Interviewer: We start with a nanobody against a DUF3558 domain-containing protein from Notoacmeibacter.

The target sequence is MQSVLVRAIGRRPGKGTLVAAIFLVAAACPSEAAESRYQTIDTATDCELLSEQLEGGSSSFLCDGPAETPFIEDHGDLRTSVAYGIDETQGERNWESFTPFNFPRPTIEWRFRDGSSEPFATIRRWSVETGSEDGARDWSILVVSRIGETPQTACTVGYIDARRIENANVMARIIADAIAEDFHCRDYPPIYRPDDRQLRAIVSR

The starting nanobody is EVQLVESGGGLVQAGESLRLSCAASGSISNIYRMGWYRQPPGKQREGVAAINKFNSTAYAESVKGRFAISKANAKNTVYLQMNSLRPEDTAVYYCKVWLSGPSYWGQGTQVTVSS

This is the structural model for those sequences.
Amino acid sequence: MQSVLVRAIGRRPGKGTLVAAIFLVAAACPSEAAESRYQTIDTATDCELLSEQLEGGSSSFLCDGPAETPFIEDHGDLRTSVAYGIDETQGERNWESFTPFNFPRPTIEWRFRDGSSEPFATIRRWSVETGSEDGARDWSILVVSRIGETPQTACTVGYIDARRIENANVMARIIADAIAEDFHCRDYPPIYRPDDRQLRAIVSR
Amino acid sequence: EVQLVESGGGLVQAGESLRLSCAASGSISNIYRMGWYRQPPGKQREGVAAINKFNSTAYAESVKGRFAISKANAKNTVYLQMNSLRPEDTAVYYCKVWLSGPSYWGQGTQVTVSS
Repeated sequence: MQSVLVRAIGRRPGKGTLVAAIFLVAAACPSEAAESRYQTIDTATDCELLSEQLEGGSSSFLCDGPAETPFIEDHGDLRTSVAYGIDETQGERNWESFTPFNFPRPTIEWRFRDGSSEPFATIRRWSVETGSEDGARDWSILVVSRIGETPQTACTVGYIDARRIENANVMARIIADAIAEDFHCRDYPPIYRPDDRQLRAIVSR
Repeated sequence: EVQLVESGGGLVQAGESLRLSCAASGSISNIYRMGWYRQPPGKQREGVAAINKFNSTAYAESVKGRFAISKANAKNTVYLQMNSLRPEDTAVYYCKVWLSGPSYWGQGTQVTVSS
């Protein structure tokens, strides 16, 4: 954080020479970097079933986000992968999920640049089962996703362990706003918070 | 608050079958997953089978082909059909239910398989 402080440069004692104060007025950006719109869905009732294999238990759903932004939820083996900006005409999605059993919670936070009618990123909380000895303790992970134009450009950009990170939603917005639009899905590793082996070990992508 | 009631446990001979039921009641909004765990004598609790709201299933390797999980959504009930039972299937069987945020455990039902 860098505050712009207007410093008054005082007079020198003695000769009476005045040093003109140079005021650097940082132009305040009048717009916020982004704003949120929230969507709560029940995928089974609110989305279109695209495919289902009853044996083995896989399915895919086409869902609608704001500004007619499509997204697909792929379900299988008690795990979920979601691709934002992608519809059924664009071919196979990359699988991005967690190694333990998991599901996304129903509320999606859509991020919009000020003045834009289209979202650029999502933030969604996931329940992820852990394998601890005292039974299954679900992790609460915020997943920050890029909205893609193709299956190859739709990916997760950040993972935040909301059990360990104070103000995790604020951190998720910071990550989304800073990197999602310019993120190279095949070239860049996602951001992990905290950045440790425990969190990285449960991500499957 | 959600309460889980397991039933269907008991004593059976090896090779026989049992069907477990677990009914969820109380303040139920939306069930994302239901499952069965077991704790054999002197061992840690282990997962047996689970099914989610999209009908995806998973089974422990030791029970594949013998056990089948199913659900009745209208009754908020999950079942475990246990066929070809073996003495090593002896355990306390627990139901677990996941809602959007919280999850809940049942009290357990004993299954004993004699040789």

With residues numbered sequentially along each chain, how does it sit?

Designer: CDR2 makes many of the contacts. Its F54 lies against target T43, A44, F61 and H75, N52 and A58 against target L78, and K53 pairs with target D42. Binder Y32 and W98 rest on target F103, while R33 and Y37 engage target E129. All structures and binding effects here are computed and would need experiments to confirm them.

Interviewer: Take K96->Y + L99->I in CDR3. K96 has no stable contact, and L99 only grazes target F103.

Designer: That mutant is predicted to bind worse. Neither new residue holds the target, and the nanobody shifts, losing its links to target E129 and D42. The effect is probably indirect.

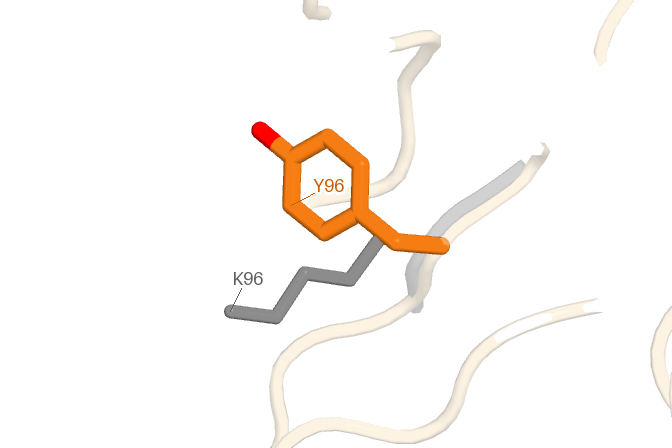
K96->Y, with the old binder overlaid on the new pose and no target residue near enough to draw; close-ups show old side chains gray, new ones orange and target residues blue. Dashes in these pictures mark polar contacts in a single prediction; only those that persist from model to model count as bonds in the text.

Interviewer: What about F54->W + S103->R? F54 covers the patch around target F61, and S103 in CDR3 has no lasting contact.

Designer: It is predicted to bind more tightly and becomes the running best. In a shifted pose, W54 hydrogen-bonds to target T43 and reaches target F103 and P104, while R103 forms a salt bridge with target D138. Either the broader ring or the added charge could help.

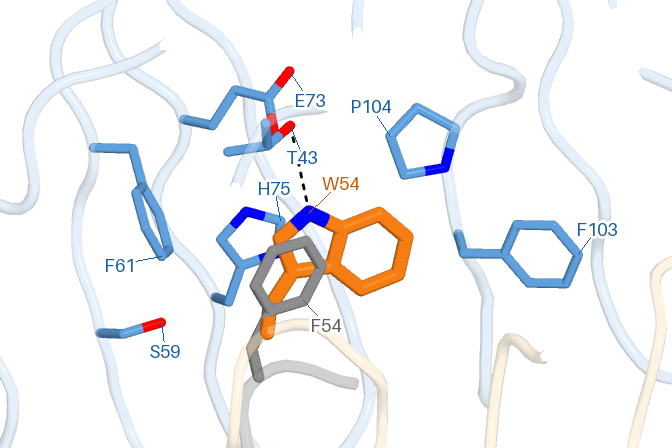
F54->W beside target T43, F61, H75, F103 and P104.

Interviewer: And Y32->F + I51->W + N52->S + T57->Y? Y32 lies on target F103, I51 brushes target L78, N52 leans on it, and T57 bonds backbone to backbone with target G57.

Designer: It is predicted to bind far worse, with no reliable pose. Two bulky additions might crowd CDR2, but there are no contacts to check.

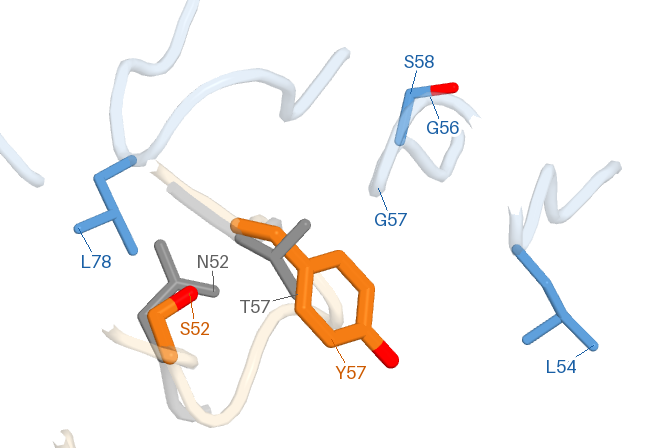
T57->Y and N52->S near target G57 and L78.

Interviewer: Try Y32->L + K53->F + T57->I + R103->M. Y32 and T57 sit as before, K53 now just skims target D42, and R103 pairs with target D138.

Designer: This one is predicted to bind much more weakly. L32 and I57 preserve the old contacts, and F53 meets target A44. M103 cannot form a salt bridge, and binder K96 loses one with target E133, so weaker charge pairing may contribute.

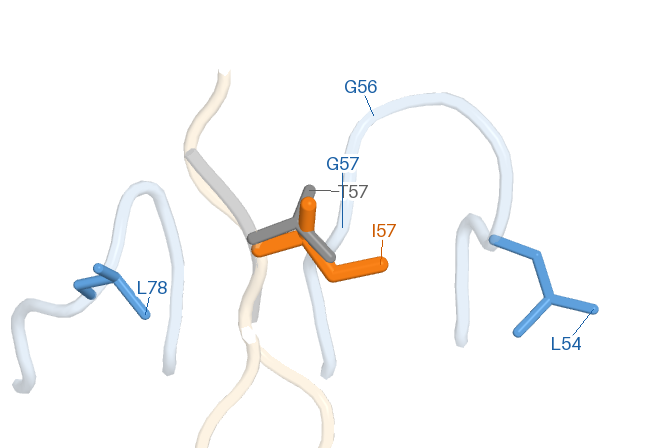
T57->I near target L54, G56, G57 and L78.

Interviewer: How does W54->K + R103->N fare? Those residues hold the target's F61 patch and D138.

Designer: It is predicted to bind far worse, and no dependable pose emerges. Lysine plausibly suits that largely nonpolar patch poorly, though the arginine disappears too.

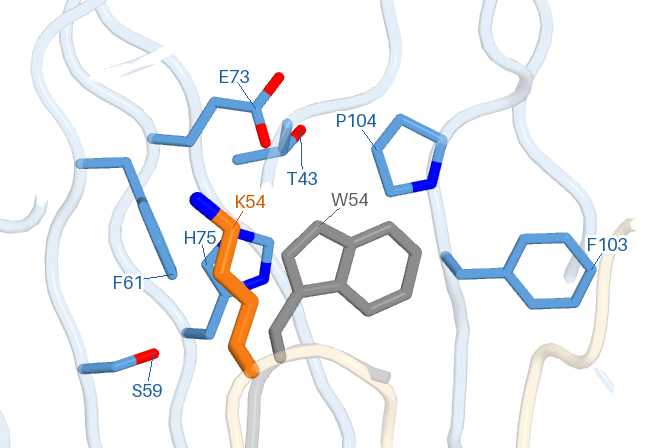
W54->K, overlaid on the earlier pose, near target T43, F61 and H75.

Interviewer: Consider R33->M + S100->Y. R33 in CDR1 touches target L78 and F101 and pairs with E129; S100 in CDR3 grazes target F103 and R105.

Designer: The mutant is predicted to bind better, so both swaps carry forward. M33 stays on target L78, and Y100 spreads across target F103, R105 and P106. Binder W98 and R103 pick up target E129, which may make the old arginine dispensable.

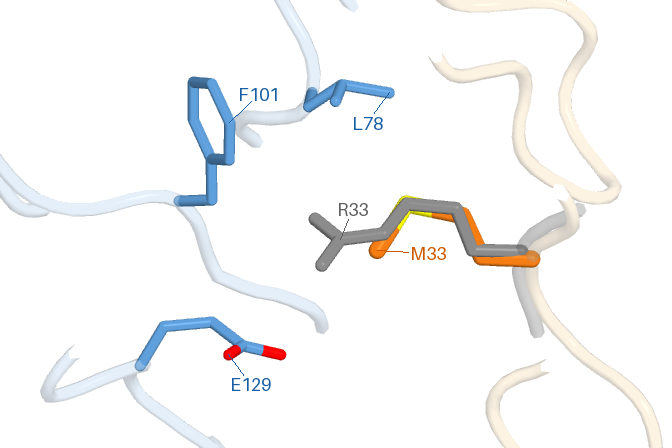
R33->M beside target L78, F101 and E129.

Interviewer: What of Y32->G + N52->S + T57->Q + A58->I? Y32 contacts target F103 and E129, N52 target L78, T57 target G57, and A58 target L78 and F101.

Designer: It is predicted to bind much more weakly. Q57 and I58 retain their partners, but G32 and S52 hardly reach theirs, and the pose moves. Shrinking those two side chains may cost packing.

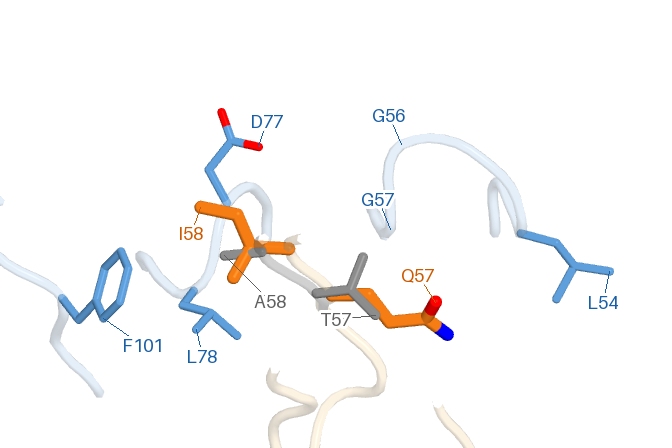
T57->Q and A58->I near target G57, L78 and F101.

Interviewer: And S56->N alone? This CDR2 serine hydrogen-bonds to the target backbone at G57, D77 and L78.

Designer: It is predicted to bind far worse. N56 keeps those bonds, but neighbouring T57 loses hold of target G57. In this pose, the larger side chain may nudge the loop aside.

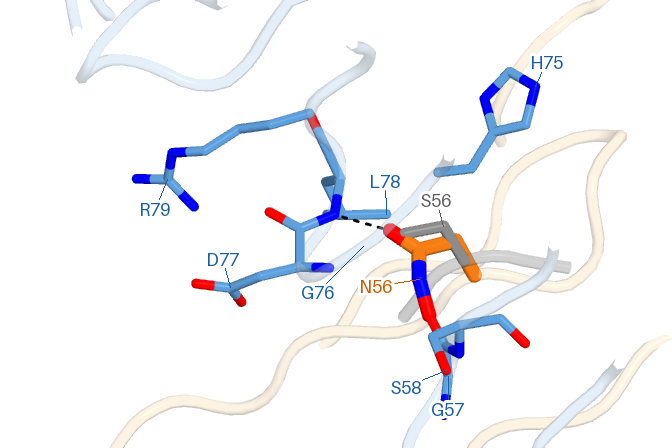
S56->N beside target G57, H75, D77 and L78.

Interviewer: Suppose S56->D + Y100->W, changing that serine and the tyrosine on target F103, R105 and P106.

Designer: That is predicted to bind much worse. D56 trades the serine's backbone bonds for one to target G76, and W100 touches only target R105. A negative charge near target D77 may be unwelcome, but either swap could be responsible.

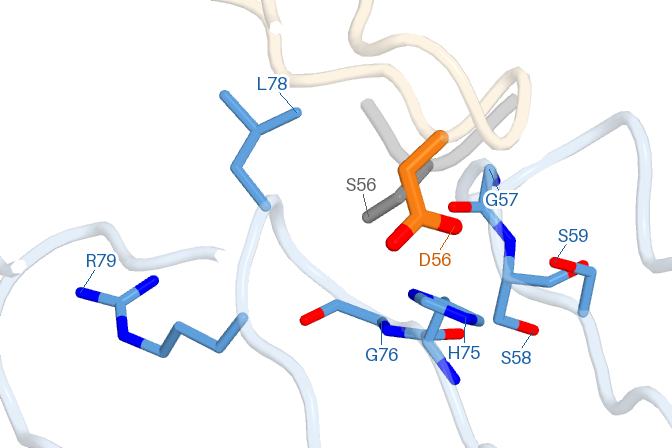
S56->D beside target G57, H75, G76 and L78.

Interviewer: What does T57->H do? The threonine rests on target G57 and bonds to its backbone.

Designer: It is predicted to bind more tightly, making a new running best. H57 hydrogen-bonds to the target backbone at both L54 and G57, and binder K53 and W54 settle onto target A44. The extra bond may steady CDR2 in this arrangement.

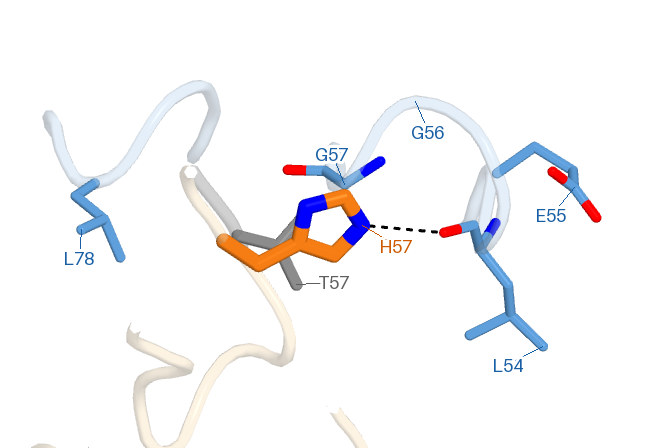
T57->H beside target L54, G56 and G57.

Interviewer: Then H57->I + R103->S? H57 makes those backbone bonds, and R103 pairs with target E129 and D138.

Designer: The mutant is predicted to bind far more weakly. I57 keeps only the bond to target G57, and S103 has no stable partner. Nothing here seems to make up for the lost polar contacts.

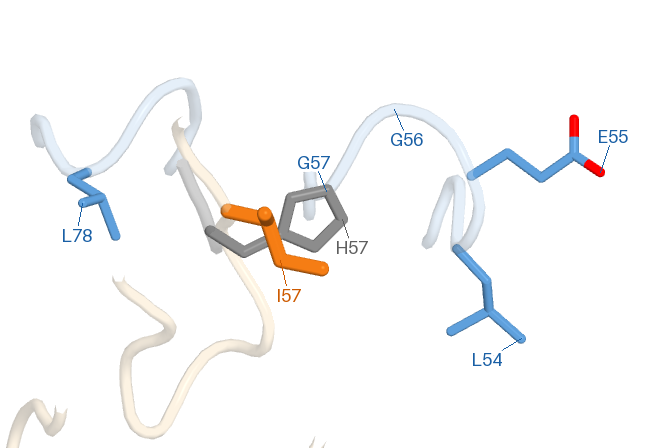
H57->I beside target L54, G56 and G57.

Interviewer: How about N52->D, where the asparagine lies against target L78?

Designer: It is predicted to bind worse. D52 still touches the leucine, but binder K53 and W54 leave target A44. The shape hardly changes, so a charge against a nonpolar residue is the likely problem.

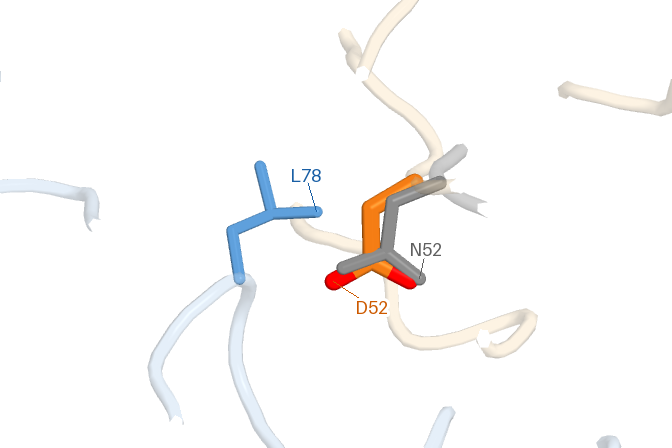
N52->D beside target L78.

Interviewer: Take W54->L + S56->N + H57->I + R103->S. W54 covers the target's F61 patch, S56 and H57 bond to target backbone, and R103 pairs with target E129 and D138.

Designer: It is predicted to bind better and becomes the running best, although three of these swaps fared badly earlier. The pose shifts: L54 fits against target T43, A44, F61 and H75, N56 bonds to target S59, and I57 to the backbone of target G56. S103 only brushes target D138, but binder M33 gains target F101 and F103. Perhaps the smaller leucine lets CDR2 reseat, though no mutant tests it alone.

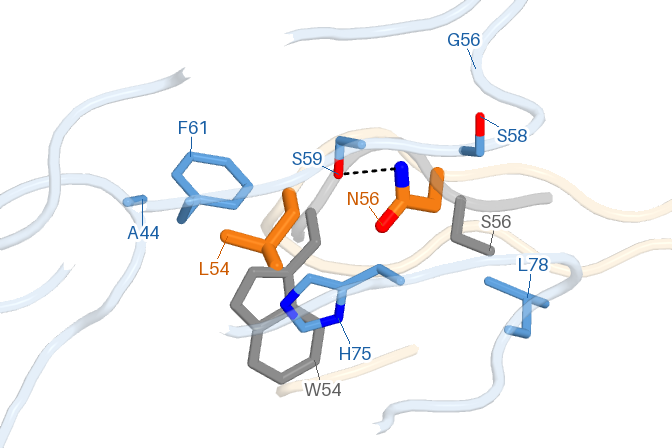
W54->L and N56 from S56->N beside target A44, S59, F61 and H75.

Interviewer: And G101->D + P102->G in CDR3? G101 skims target R105, and P102 has no steady partner.

Designer: It is predicted to bind about equally well, so the running best stays. D101 still only skims the arginine and G102 stays free, suggesting both lie outside the working interface.

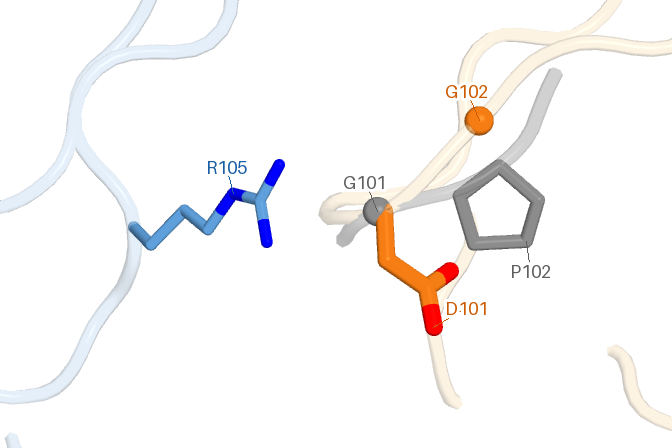
G101->D and P102->G near target R105.

Interviewer: What about Y100->D, replacing the ring on target F103, R105 and P106?

Designer: It is predicted to bind more weakly. D100 loses target F103 and scarcely reaches the other two. Despite the arginine's positive charge, this surface appears to prefer a ring lying across it.

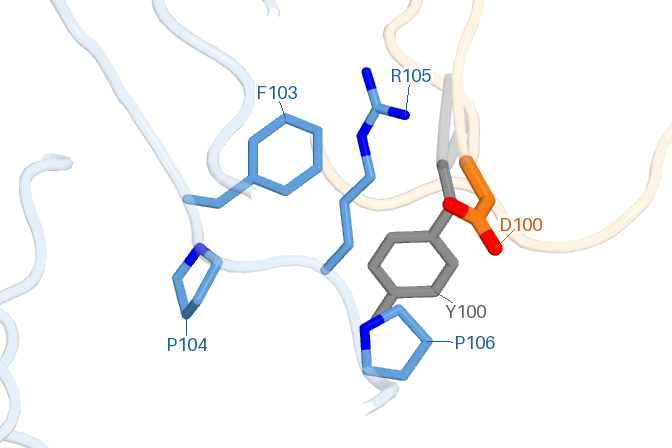
Y100->D beside target F103, R105 and P106.

Interviewer: Consider L54->F + N56->Q + Y100->S + G101->A. L54 fills the target's F61 patch, N56 bonds to target S59, Y100 covers target F103 through P106, and G101 skims target R105.

Designer: It is predicted to bind far worse. F54 keeps the same partners, Q56 switches to the backbone of target G57 and H75, and S100 and A101 make backbone bonds to target R105. Binder I57 loses its bond to target G56. Disturbing CDR2 and removing the tyrosine could both matter.

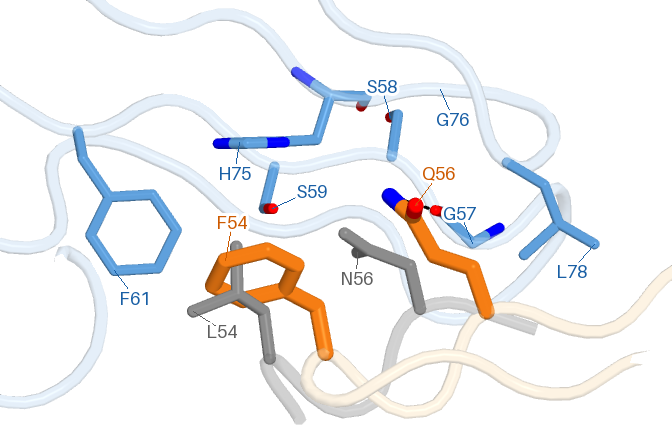
L54->F and N56->Q near target G57, S59, F61 and H75.

Interviewer: Which design comes out best overall?

Designer: The one carrying R33->M + F54->L + S56->N + T57->I + S100->Y. It is predicted to bind far more tightly than the start, with a confidently modelled interface.

Its sequence is EVQLVESGGGLVQAGESLRLSCAASGSISNIYMMGWYRQPPGKQREGVAAINKLNNIAYAESVKGRFAISKANAKNTVYLQMNSLRPEDTAVYYCKVWLYGPSYWGQGTQVTVSS

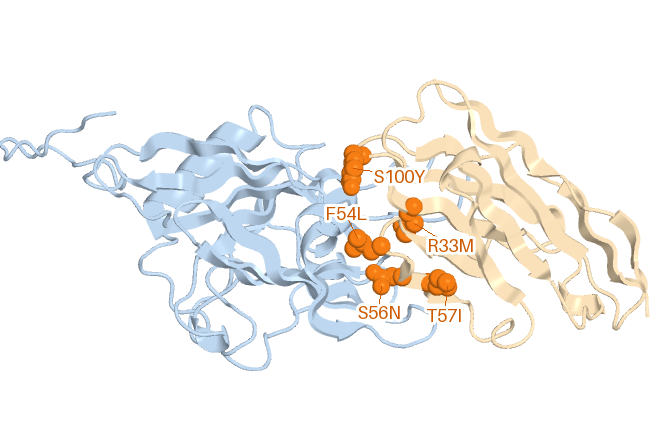
The final complex, with the target pale blue, the binder pale orange and side chains that differ from the start as orange spheres.

Interviewer: So what does this target want from a binder?

Designer: The predictions favor nonpolar cover for target L78, F101 and F103, supplied by binder Y32, M33, A58 and W98, with a neutral N52 against the leucine. They favor a hydrophobic residue at binder 54 for the F61 patch and tyrosine at binder 100 across target F103, R105 and P106. Around these, binder K53, K96 and framework R45 pair with target D42, E129 and D134.

Avoid aspartate at binder 52 or 100, and be wary of charge at 54 or 56. Choose binder 54, 56 and 57 together: asparagine at 56 is disfavored beside W54 and T57, yet belongs to the best predicted design beside L54 and I57.